The target was a Zn-ribbon domain-containing OB-fold protein from Chloroflexota, possibly just one domain of it: MTQEKEVELLTVQDKWEIPYAYSAGETVSKFLVELRDNARILATKCPKCQQILLPPRSFCATCFVSLKDQWVEIEPVGELVTYSICTEAIPGAPKPPYVVAFVTLGGSSTPMAQFLEGLDLSDIDKVAKELKVCMPVKAVFKDKAERKGSILDFHIELVK

The starting design was a 71-residue helical minibinder: DERKKLEKKFEKIAEIILKAEEKGSKKPKKLFKFLRKFLKSIKKNTKDPKIVVAMFTNFVFLILEMIKEKK

A model of the two together, with the target as the first chain:
């Protein structure tokens, strides 16, 4: 049946090595569980090159070392790197228009993507003039009862 | 040459995302336009191909998690 094949395909994709959304191993599972249970953002830090990888990785591809025990907690504040105002409907995403931001949280070495909320999107030209690189941002978590162990357990807001 | 390798890697990632989207009956062209818009936004921010790959891959992670939550 088509639904059975779709479920099987999603399971196989979770195990396939998409470049940085690796198989759902222990590293990604711990990251998501800590979002759900404790509203904590974890990353892994390479002891050799000192890169702080967010979302966390189980190995450093530059140094070829394991990072499985190299957890660091990321402060839920940071800076806006860039953004895009999106008009395309994507399953699971907010209703258009919405903003996806790249942010560096807690001094992480790689910008992460996440929805930027708290903006008045009725005037997207005004939004485009107000958003600037380097603006301070914060991660805002859903209430615990609403968290599902997903990167969508939090979103980004500007710090005023 | 590194630019061409990066573009090929993005094409493979886009194919994986498009295969996951097909289960939701969405047309691949909308997702492809969305990815291109984001890639252009990333390239405006940085010319370093390692950073471009990292940012786009982190965006793909967000998209895949959204698709999983749709059910």
């Amino acid at each position: 049946m088509t639904q059975e094949k779709e479920v099987e395909l999603l399971t196989v994709q979770d195990k396939w090595e998409i470049p940085y959304a690796y198989s759902a191993g222990e590293t990604v599972s711990k990251f998501l569980v800590e979002l759900r249970d404790n509203a904590r953002i974890l990353a892994t830090k390479c002891p050799k090159c000192q890169q702080i990888l967010l979302p966390p990785r189980s190995f450093c591809a530059t140094c070829f070392v394991s990072l499985k025990d190299q957890w660091v907690e990321i402060e839920p504040v940071g800076e806006l790197v860039t953004y895009s105002i999106c008009t395309e409907a994507i399953p699971g995403a907010p209703k258009p228009p919405y903003v996806v931001a790249f942010v560096t949280l807690g001094g992480s070495s790689t910008p992460m993507a996440q929805f930027l909320e708290g903006l008045d999107l009725s005037d997207i030209d005004k939004v485009a003039k107000e958003l600037k690189v380097c603006m301070p941002v914060k991660a805002v978590f859903k209430d615990k009862a609403e968290r599902k162990g997903s990167i969508l357990d939090f979103h980004i807001e500007l710090v005023k | 040459d590194e630019r061409k390798k990066l573009e090929k890697k993005f094409e493979k990632i886009a194919e994986i995302i498009l295969k996951a989207e097909e289960k939701g009956s969405k047309k691949p062209k909308k997702l492809f336009k969305f990815l291109r818009k984001f890639l252009k936004s990333i390239k405006k921010n940085t010319k370093d191909p390692k950073i471009v790959v990292a940012m786009f891959t982190n965006f793909v992670f967000l998209i895949l998690e959204m698709i999983k939550e749709k059910k």

The site was a largely hydrophobic stretch of target strands, including Val100, Phe102, Ala113 and Phe115, bordered by loops carrying Pro55, Ile90 and Pro111. The binder lay against it mainly through its second and third helices. All structures and effects on binding were computed, not measured, and may be mistaken. Each variant was compared with the baseline, the best design up to then. Residues belong to the binder unless labelled as the target's.

Variant 1 swapped isoleucine 13 to glutamate and leucine 31 to threonine, and predicted binding was improved. Neither new side chain held a contact with the target, though Leu31 had grazed target Ile90. The binder repositioned, bringing Leu62 against target Ile151, so any benefit was probably indirect. This became the baseline.

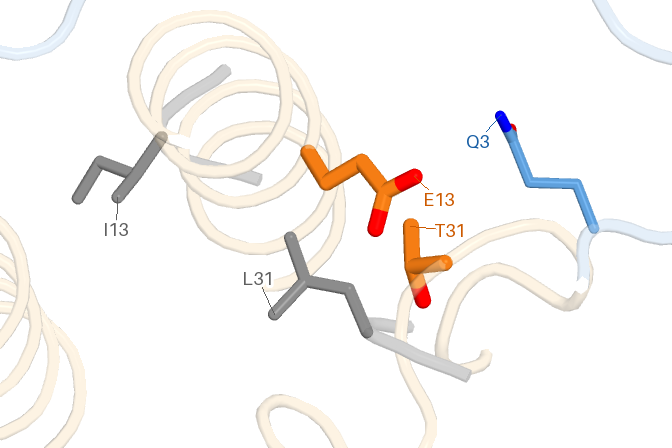
Isoleucine 13 to glutamate and leucine 31 to threonine, with target Gln3 and the old binder overlaid on the new pose (old side chains gray, new ones orange, target residues blue). These views use one predicted model apiece and draw its polar contacts as dashes; the text goes by what most predictions agree on, which may be fewer bonds.

Variant 2 changed isoleucine 17 to valine, threonine 57 to aspartate and methionine 66 to leucine. It was expected to enhance affinity. Leu66, on the third helix, kept methionine's contacts with target Phe115 and Leu152 and traded target Ile90 for Ile151, a hydrophobic setting suited to leucine. Val17 made no contact, and Asp57 only brushed target Arg57. As the binder moved, Ser41 and Asn45 gained hydrogen bonds to target Ser84 and Thr82. No single swap could be credited, and all three were carried forward.

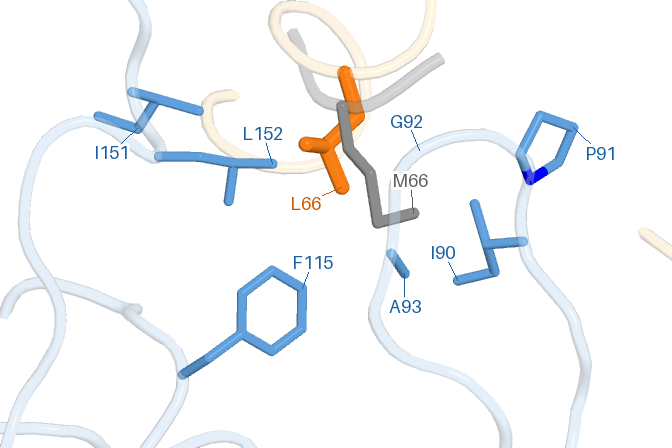
Methionine 66 to leucine, with target Ile90, Phe115, Ile151 and Leu152.

Variant 3 took isoleucine 16 to glutamate and leucine 62 to phenylalanine, which reduced predicted binding. The larger ring kept leucine's partners, target Ala113, Phe115 and Ile151, and also reached target Val100 and Gln114. Position 16 engaged nothing before or after, but the binder shifted and Ser41 lost its bond to target Ser84. Extra contacts at one position did not guarantee a better design.

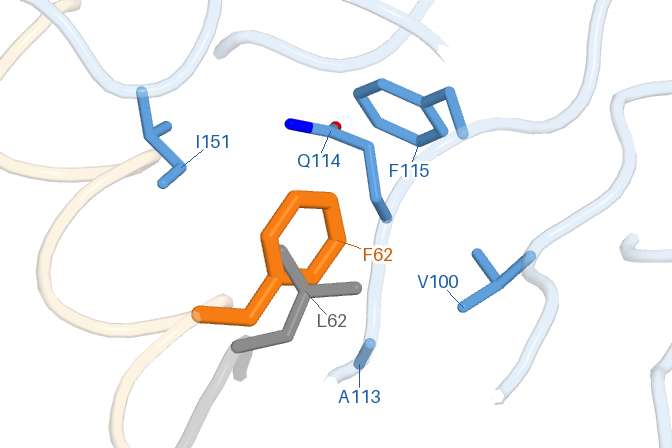
Leucine 62 to phenylalanine, with target Val100, Ala113, Gln114, Phe115 and Ile151.

Variant 4 combined isoleucine 16 to glutamate, phenylalanine 34 to methionine and phenylalanine 59 to leucine. Predicted binding was reduced. Met34 stayed against target Glu88 and Ile90, adding a backbone hydrogen bond to the former, while Leu59 kept target Phe102 and exchanged target Val100 for Ala113. These modest changes left the cause unclear.

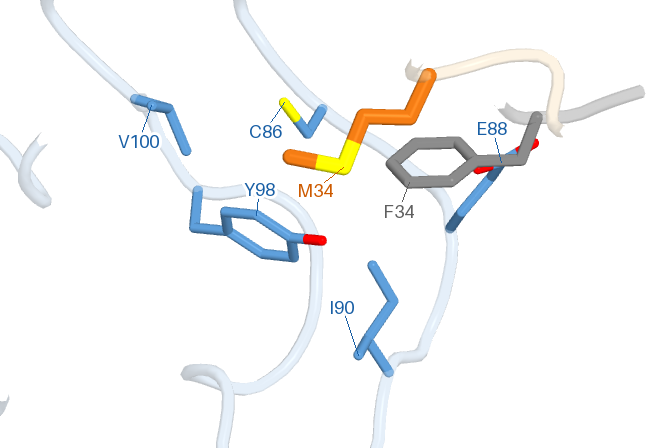
Phenylalanine 34 to methionine, with target Cys86, Glu88 and Ile90.

In variant 5, phenylalanine 38 to valine accompanied leucine 62 to phenylalanine, and predicted binding was improved. Phe62 again spread across target Val100, Ala113, Gln114, Phe115 and Ile151. Val38, on the second helix, kept target Phe102 but gave up target Ser84, Cys86 and Val100. Since both rings could reach target Val100, shrinking one may have made room for the other, although the absence of Glu16 also distinguished this design from variant 3. Both swaps joined the baseline.

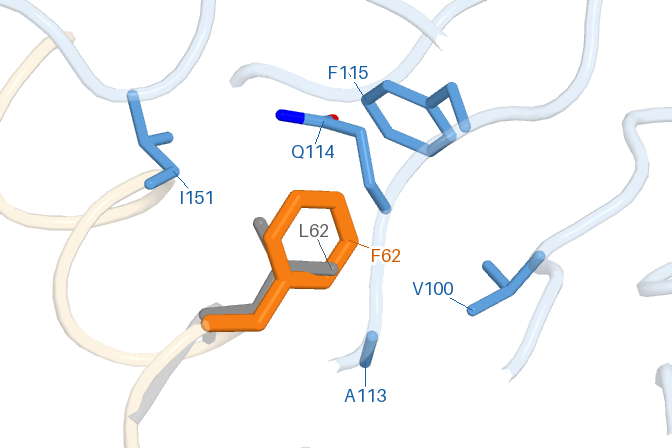
Leucine 62 to phenylalanine, with target Val100, Ala113, Phe115 and Ile151.

Variant 6, isoleucine 16 to glutamate with glutamate 69 to aspartate, was expected to reduce affinity. Glu69 had hydrogen-bonded to target Ser150, and the shorter aspartate lost that bond as the binder shifted. Glu16, again free of contacts, could also have been responsible.

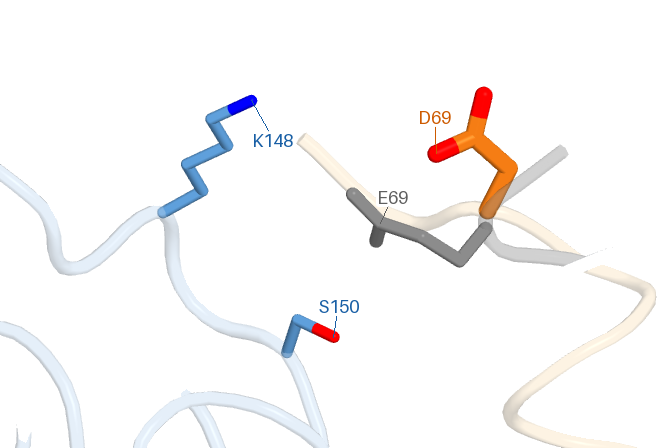
Glutamate 69 to aspartate, with target Lys148 and Ser150.

Variant 7 carried isoleucine 16 to glutamate, lysine 33 to arginine and lysine 70 to serine. Predicted binding fell. Ser70 still touched target Pro91, as lysine had, and the other two positions stayed clear of the target. Glu16 had now appeared repeatedly in weaker predictions, suggesting that isoleucine supported the binder's own fold, though that swap was never tested alone.

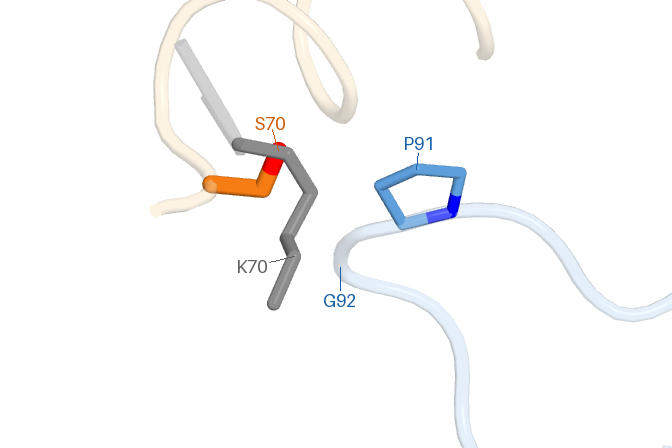
Lysine 70 to serine, with target Pro91 and Gly92.

Variant 8 swapped phenylalanine 34 to methionine and asparagine 45 to alanine, leaving predicted binding essentially unchanged. Met34 retained target Glu88 and Ile90 but lost target Cys86. Ala45 still touched target Thr82 without asparagine's hydrogen bond, and Ser41 lost its bonds too. These polar contacts appeared dispensable here, but the baseline was kept.

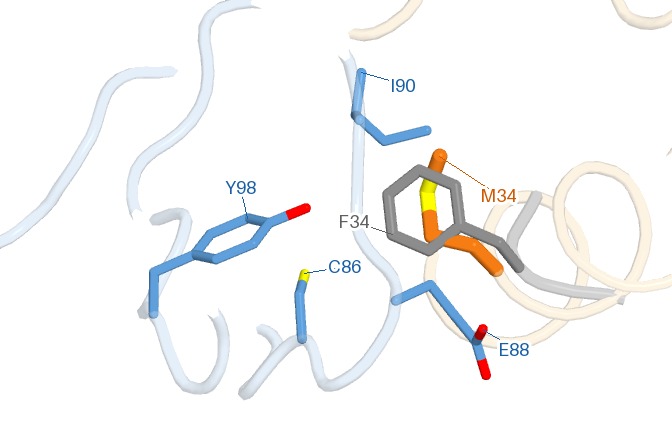
Phenylalanine 34 to methionine, with target Cys86, Glu88, Ile90 and Tyr98.

With glutamate 13 to glutamine and leucine 64 to proline, variant 9 was expected to reduce affinity sharply. Neither original residue had gripped the target, yet the complex could no longer be modelled reliably. Proline lacks the backbone NH that a helix needs, so it probably disrupted the third helix, which carried much of the interface.

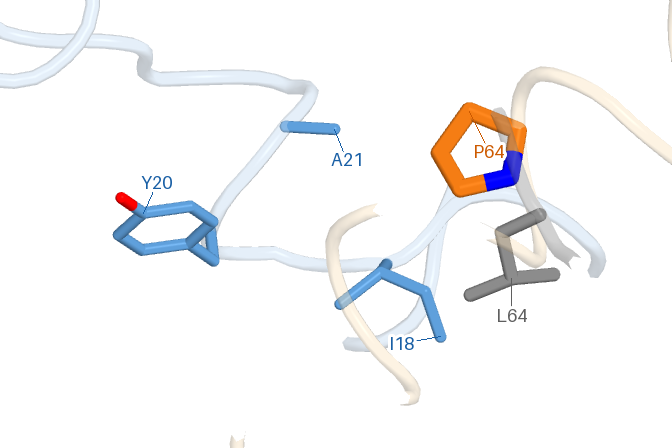
Leucine 64 to proline, with target Ile18, Tyr20 and Ala21.

Variant 10 changed lysine 12 to glutamate, lysine 30 to alanine and lysine 33 to arginine. Predicted binding stayed about level. Position 12 remained off the interface, and position 30 merely skimmed target Glu88 in either form. Arg33 formed a new salt bridge to that glutamate, but such pairs at an interface's edge compete with water and often add little. The swaps were not kept.

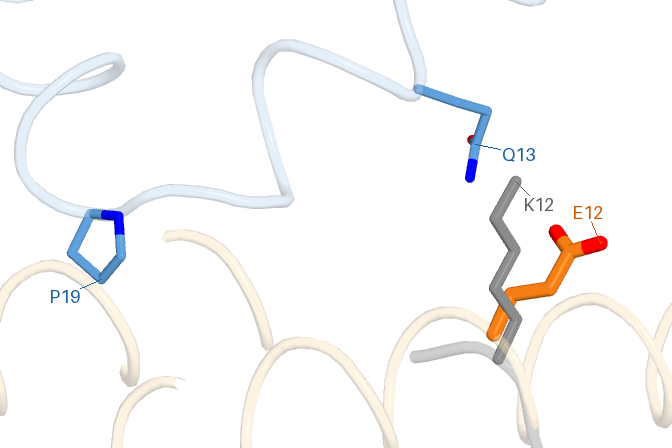
Lysine 12 to glutamate, with target Gln13 and Pro19.

Variant 11 brought together isoleucine 42 to methionine, phenylalanine 59 to tyrosine and glutamate 69 to aspartate, and predicted binding was reduced. Met42 kept target Phe102, Tyr59 kept target Val100, Phe102 and Ala113, and this time Asp69 did bond to target Ser150. The contacts gave no clear explanation, though placing a hydroxyl among hydrophobic side chains may have been costly.

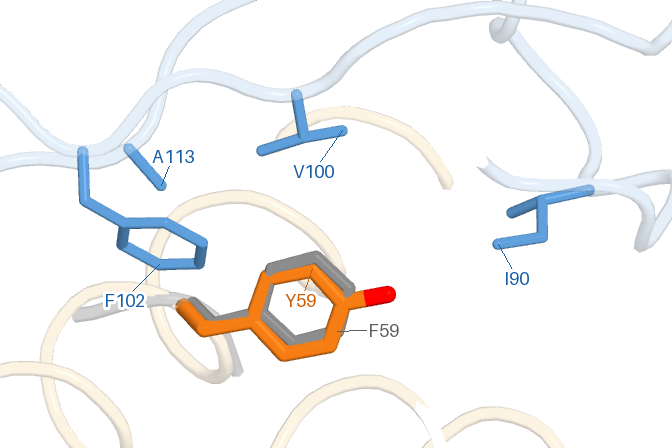
Phenylalanine 59 to tyrosine, with target Val100, Phe102 and Ala113.

For variant 12, glutamate 13 to methionine and isoleucine 67 to glutamate, predicted binding was greatly reduced. Position 13 remained unengaged, and position 67 lost only a glancing touch on target Pro91. Elsewhere, Phe59 parted from target Val100. A charge at 67 may have disturbed the hydrophobic packing around the third helix, but the loss of Glu13 could not be excluded as a cause.

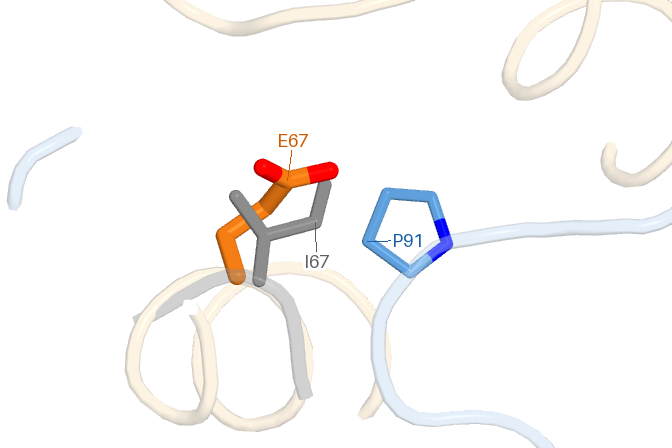
Isoleucine 67 to glutamate, with target Pro91.

Variant 13 paired phenylalanine 59 to leucine with glutamate 65 to isoleucine and made little difference to predicted binding. In a shifted complex, Leu59 held target Phe102 but let go of target Val100 and Ala113, while Ile65 lay against target Ile151 as glutamate had. A smaller hydrophobic residue thus seemed acceptable at 59, at least in this pairing. The baseline stood.

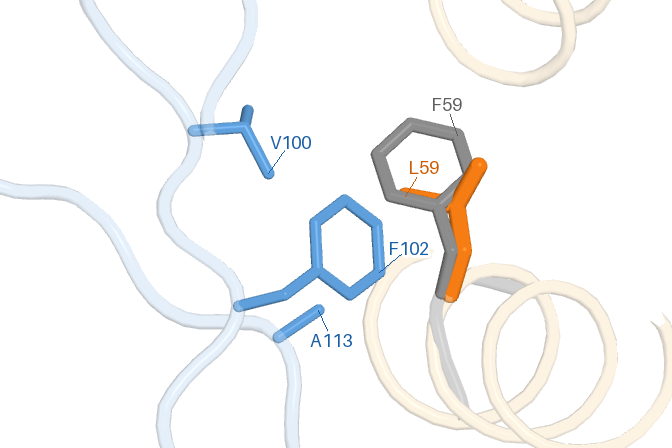
Phenylalanine 59 to leucine, with target Val100, Phe102 and Ala113.

Variant 14 made the swaps valine 38 to phenylalanine, asparagine 58 to tyrosine and lysine 70 to serine. Predicted binding was about the same. Asn58 had hydrogen-bonded to target Arg57 and the backbone of target Leu54 and Pro111. Tyrosine replaced those bonds with packing against target Leu54, Pro55, Met112 and Ala113, which may have compensated. Phe38 regained its old contacts and Ser70 stayed on target Pro91. Rings at both 38 and 62 could therefore coexist, weakening the case for simple crowding. Nothing was carried forward.

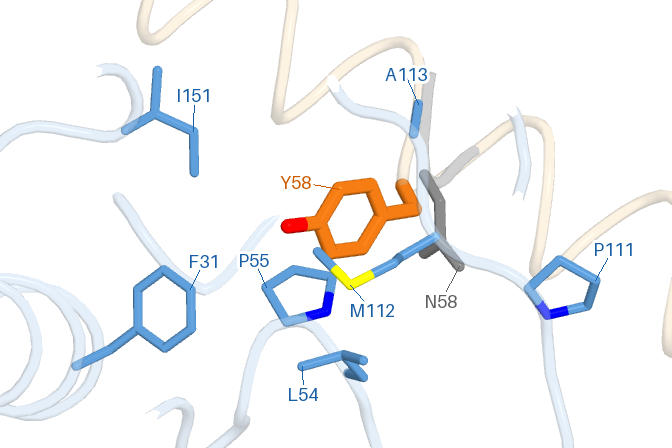
Asparagine 58 to tyrosine, with target Leu54, Pro55, Met112 and Ala113.

Variant 15, lysine 12 to tyrosine and phenylalanine 61 to tyrosine, was not expected to alter affinity appreciably. Tyr12 found no partner, and Tyr61 kept target Pro55 while losing target Val28. Position 61 apparently had room for a hydroxyl, but the baseline remained.

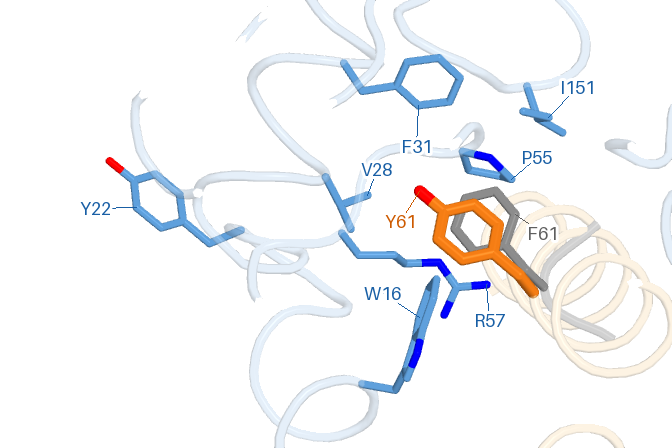
Phenylalanine 61 to tyrosine, with target Val28, Phe31 and Pro55.

Variant 16 swapped phenylalanine 59 to arginine and isoleucine 63 to threonine. Predicted binding dropped steeply. Phe59 had covered target Val100, Phe102 and Ala113, and Ile63 had rested on target Ile90. No trustworthy arrangement emerged, plausibly because a charge and a hydroxyl had to shed water without finding polar partners.

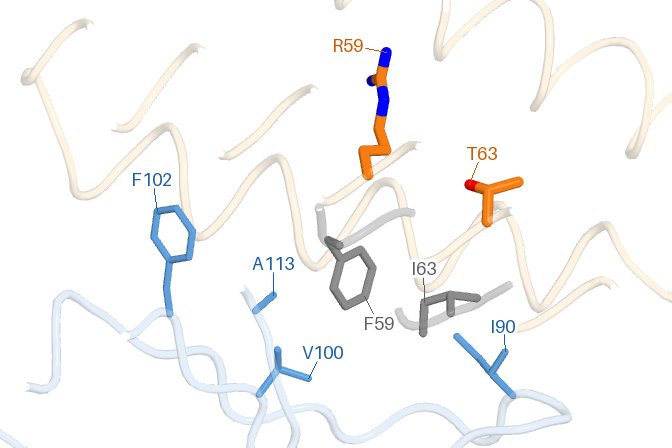
Phenylalanine 59 to arginine and isoleucine 63 to threonine, with target Ile90, Val100, Phe102 and Ala113.

In variant 17, valine 38 to tyrosine and asparagine 58 to isoleucine greatly reduced predicted binding. The binder's placement became uncertain. Isoleucine could not make asparagine's hydrogen bonds and perhaps lacked the shape to compensate as tyrosine had. At 38, where valine and phenylalanine had both fitted against target Phe102, a hydroxyl may also have been unwelcome.

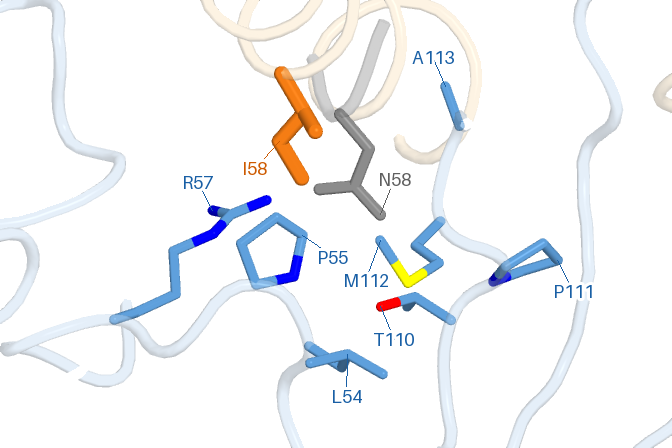
Asparagine 58 to isoleucine, overlaid on the earlier design's pose, with target Leu54, Pro55, Arg57 and Pro111.

Variant 18 changed aspartate 57 to glutamine and leucine 66 to lysine, and was expected to reduce affinity substantially. Gln57 lost only a faint contact with target Arg57. Lys66 remained against target Phe115 and Leu152 and traded target Gly92 for Pro94. A charge in surroundings that had suited methionine and leucine seemed the likelier problem.

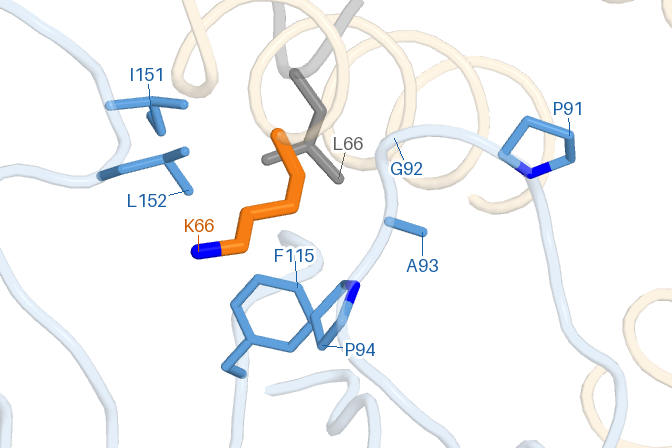
Leucine 66 to lysine, with target Gly92, Pro94, Phe115 and Leu152.

Variant 19 took leucine 64 to tryptophan and isoleucine 67 to aspartate. Predicted binding was much reduced. Neither new residue engaged the target, the light touch on target Pro91 disappeared, and the binder moved, breaking the hydrogen bonds of Ser41. Bulk at 64 or another acid at 67 may have upset the binder's own packing.

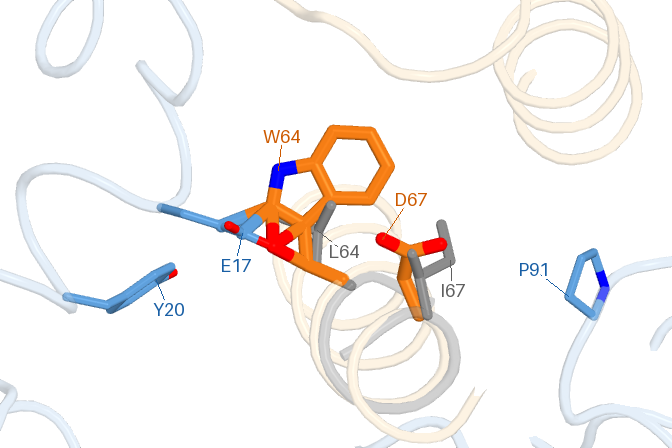
Leucine 64 to tryptophan and isoleucine 67 to aspartate, with target Glu17, Tyr20 and Pro91.

The best design overall was variant 5, with a confidently modelled interface and predicted binding far better than the start's. It carried Glu13, Val17, Thr31, Val38, Asp57, Leu66 and Phe62: DERKKLEKKFEKEAEIVLKAEEKGSKKPKKTFKFLRKVLKSIKKNTKDPKIVVAMFDNFVFFILELIKEKK

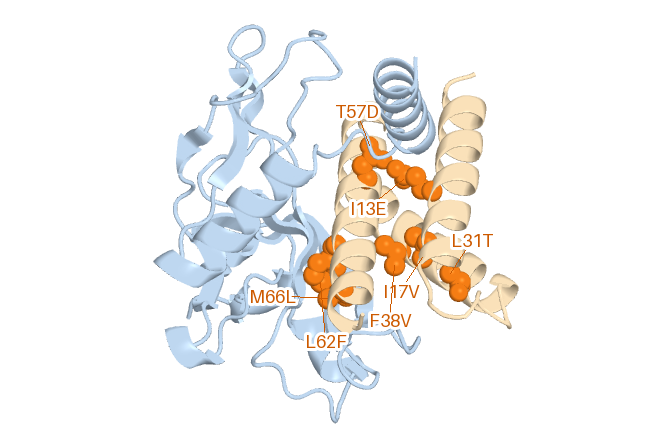
The whole final complex, with the target pale blue, the binder pale orange and side chains differing from the start as orange spheres.

The predictions favored a hydrophobic face on the third helix: phenylalanine or leucine at 59 over target Phe102, phenylalanine at 62 against target Ala113 and Phe115, isoleucine at 63 on target Ile90, and leucine at 66 beside target Phe115 and Leu152. On the second helix they favored Val38 and Ile42 against target Phe102, with phenylalanine or methionine at 34. Position 58 suited a hydrogen-bonding asparagine or a tyrosine ring, 61 suited phenylalanine or tyrosine, and 69 did best as glutamate near target Ser150. Extra salt bridges at the rim brought no evident gain.

Since swaps always came in groups, the warnings were inferences. The predictions argued against charges at 59 and 66, polar groups in the hydrophobic center, and proline within the third helix. They also favored keeping Glu13, Ile16, Leu64 and Ile67, which had little or no contact with the target but may have helped hold the binding face in shape.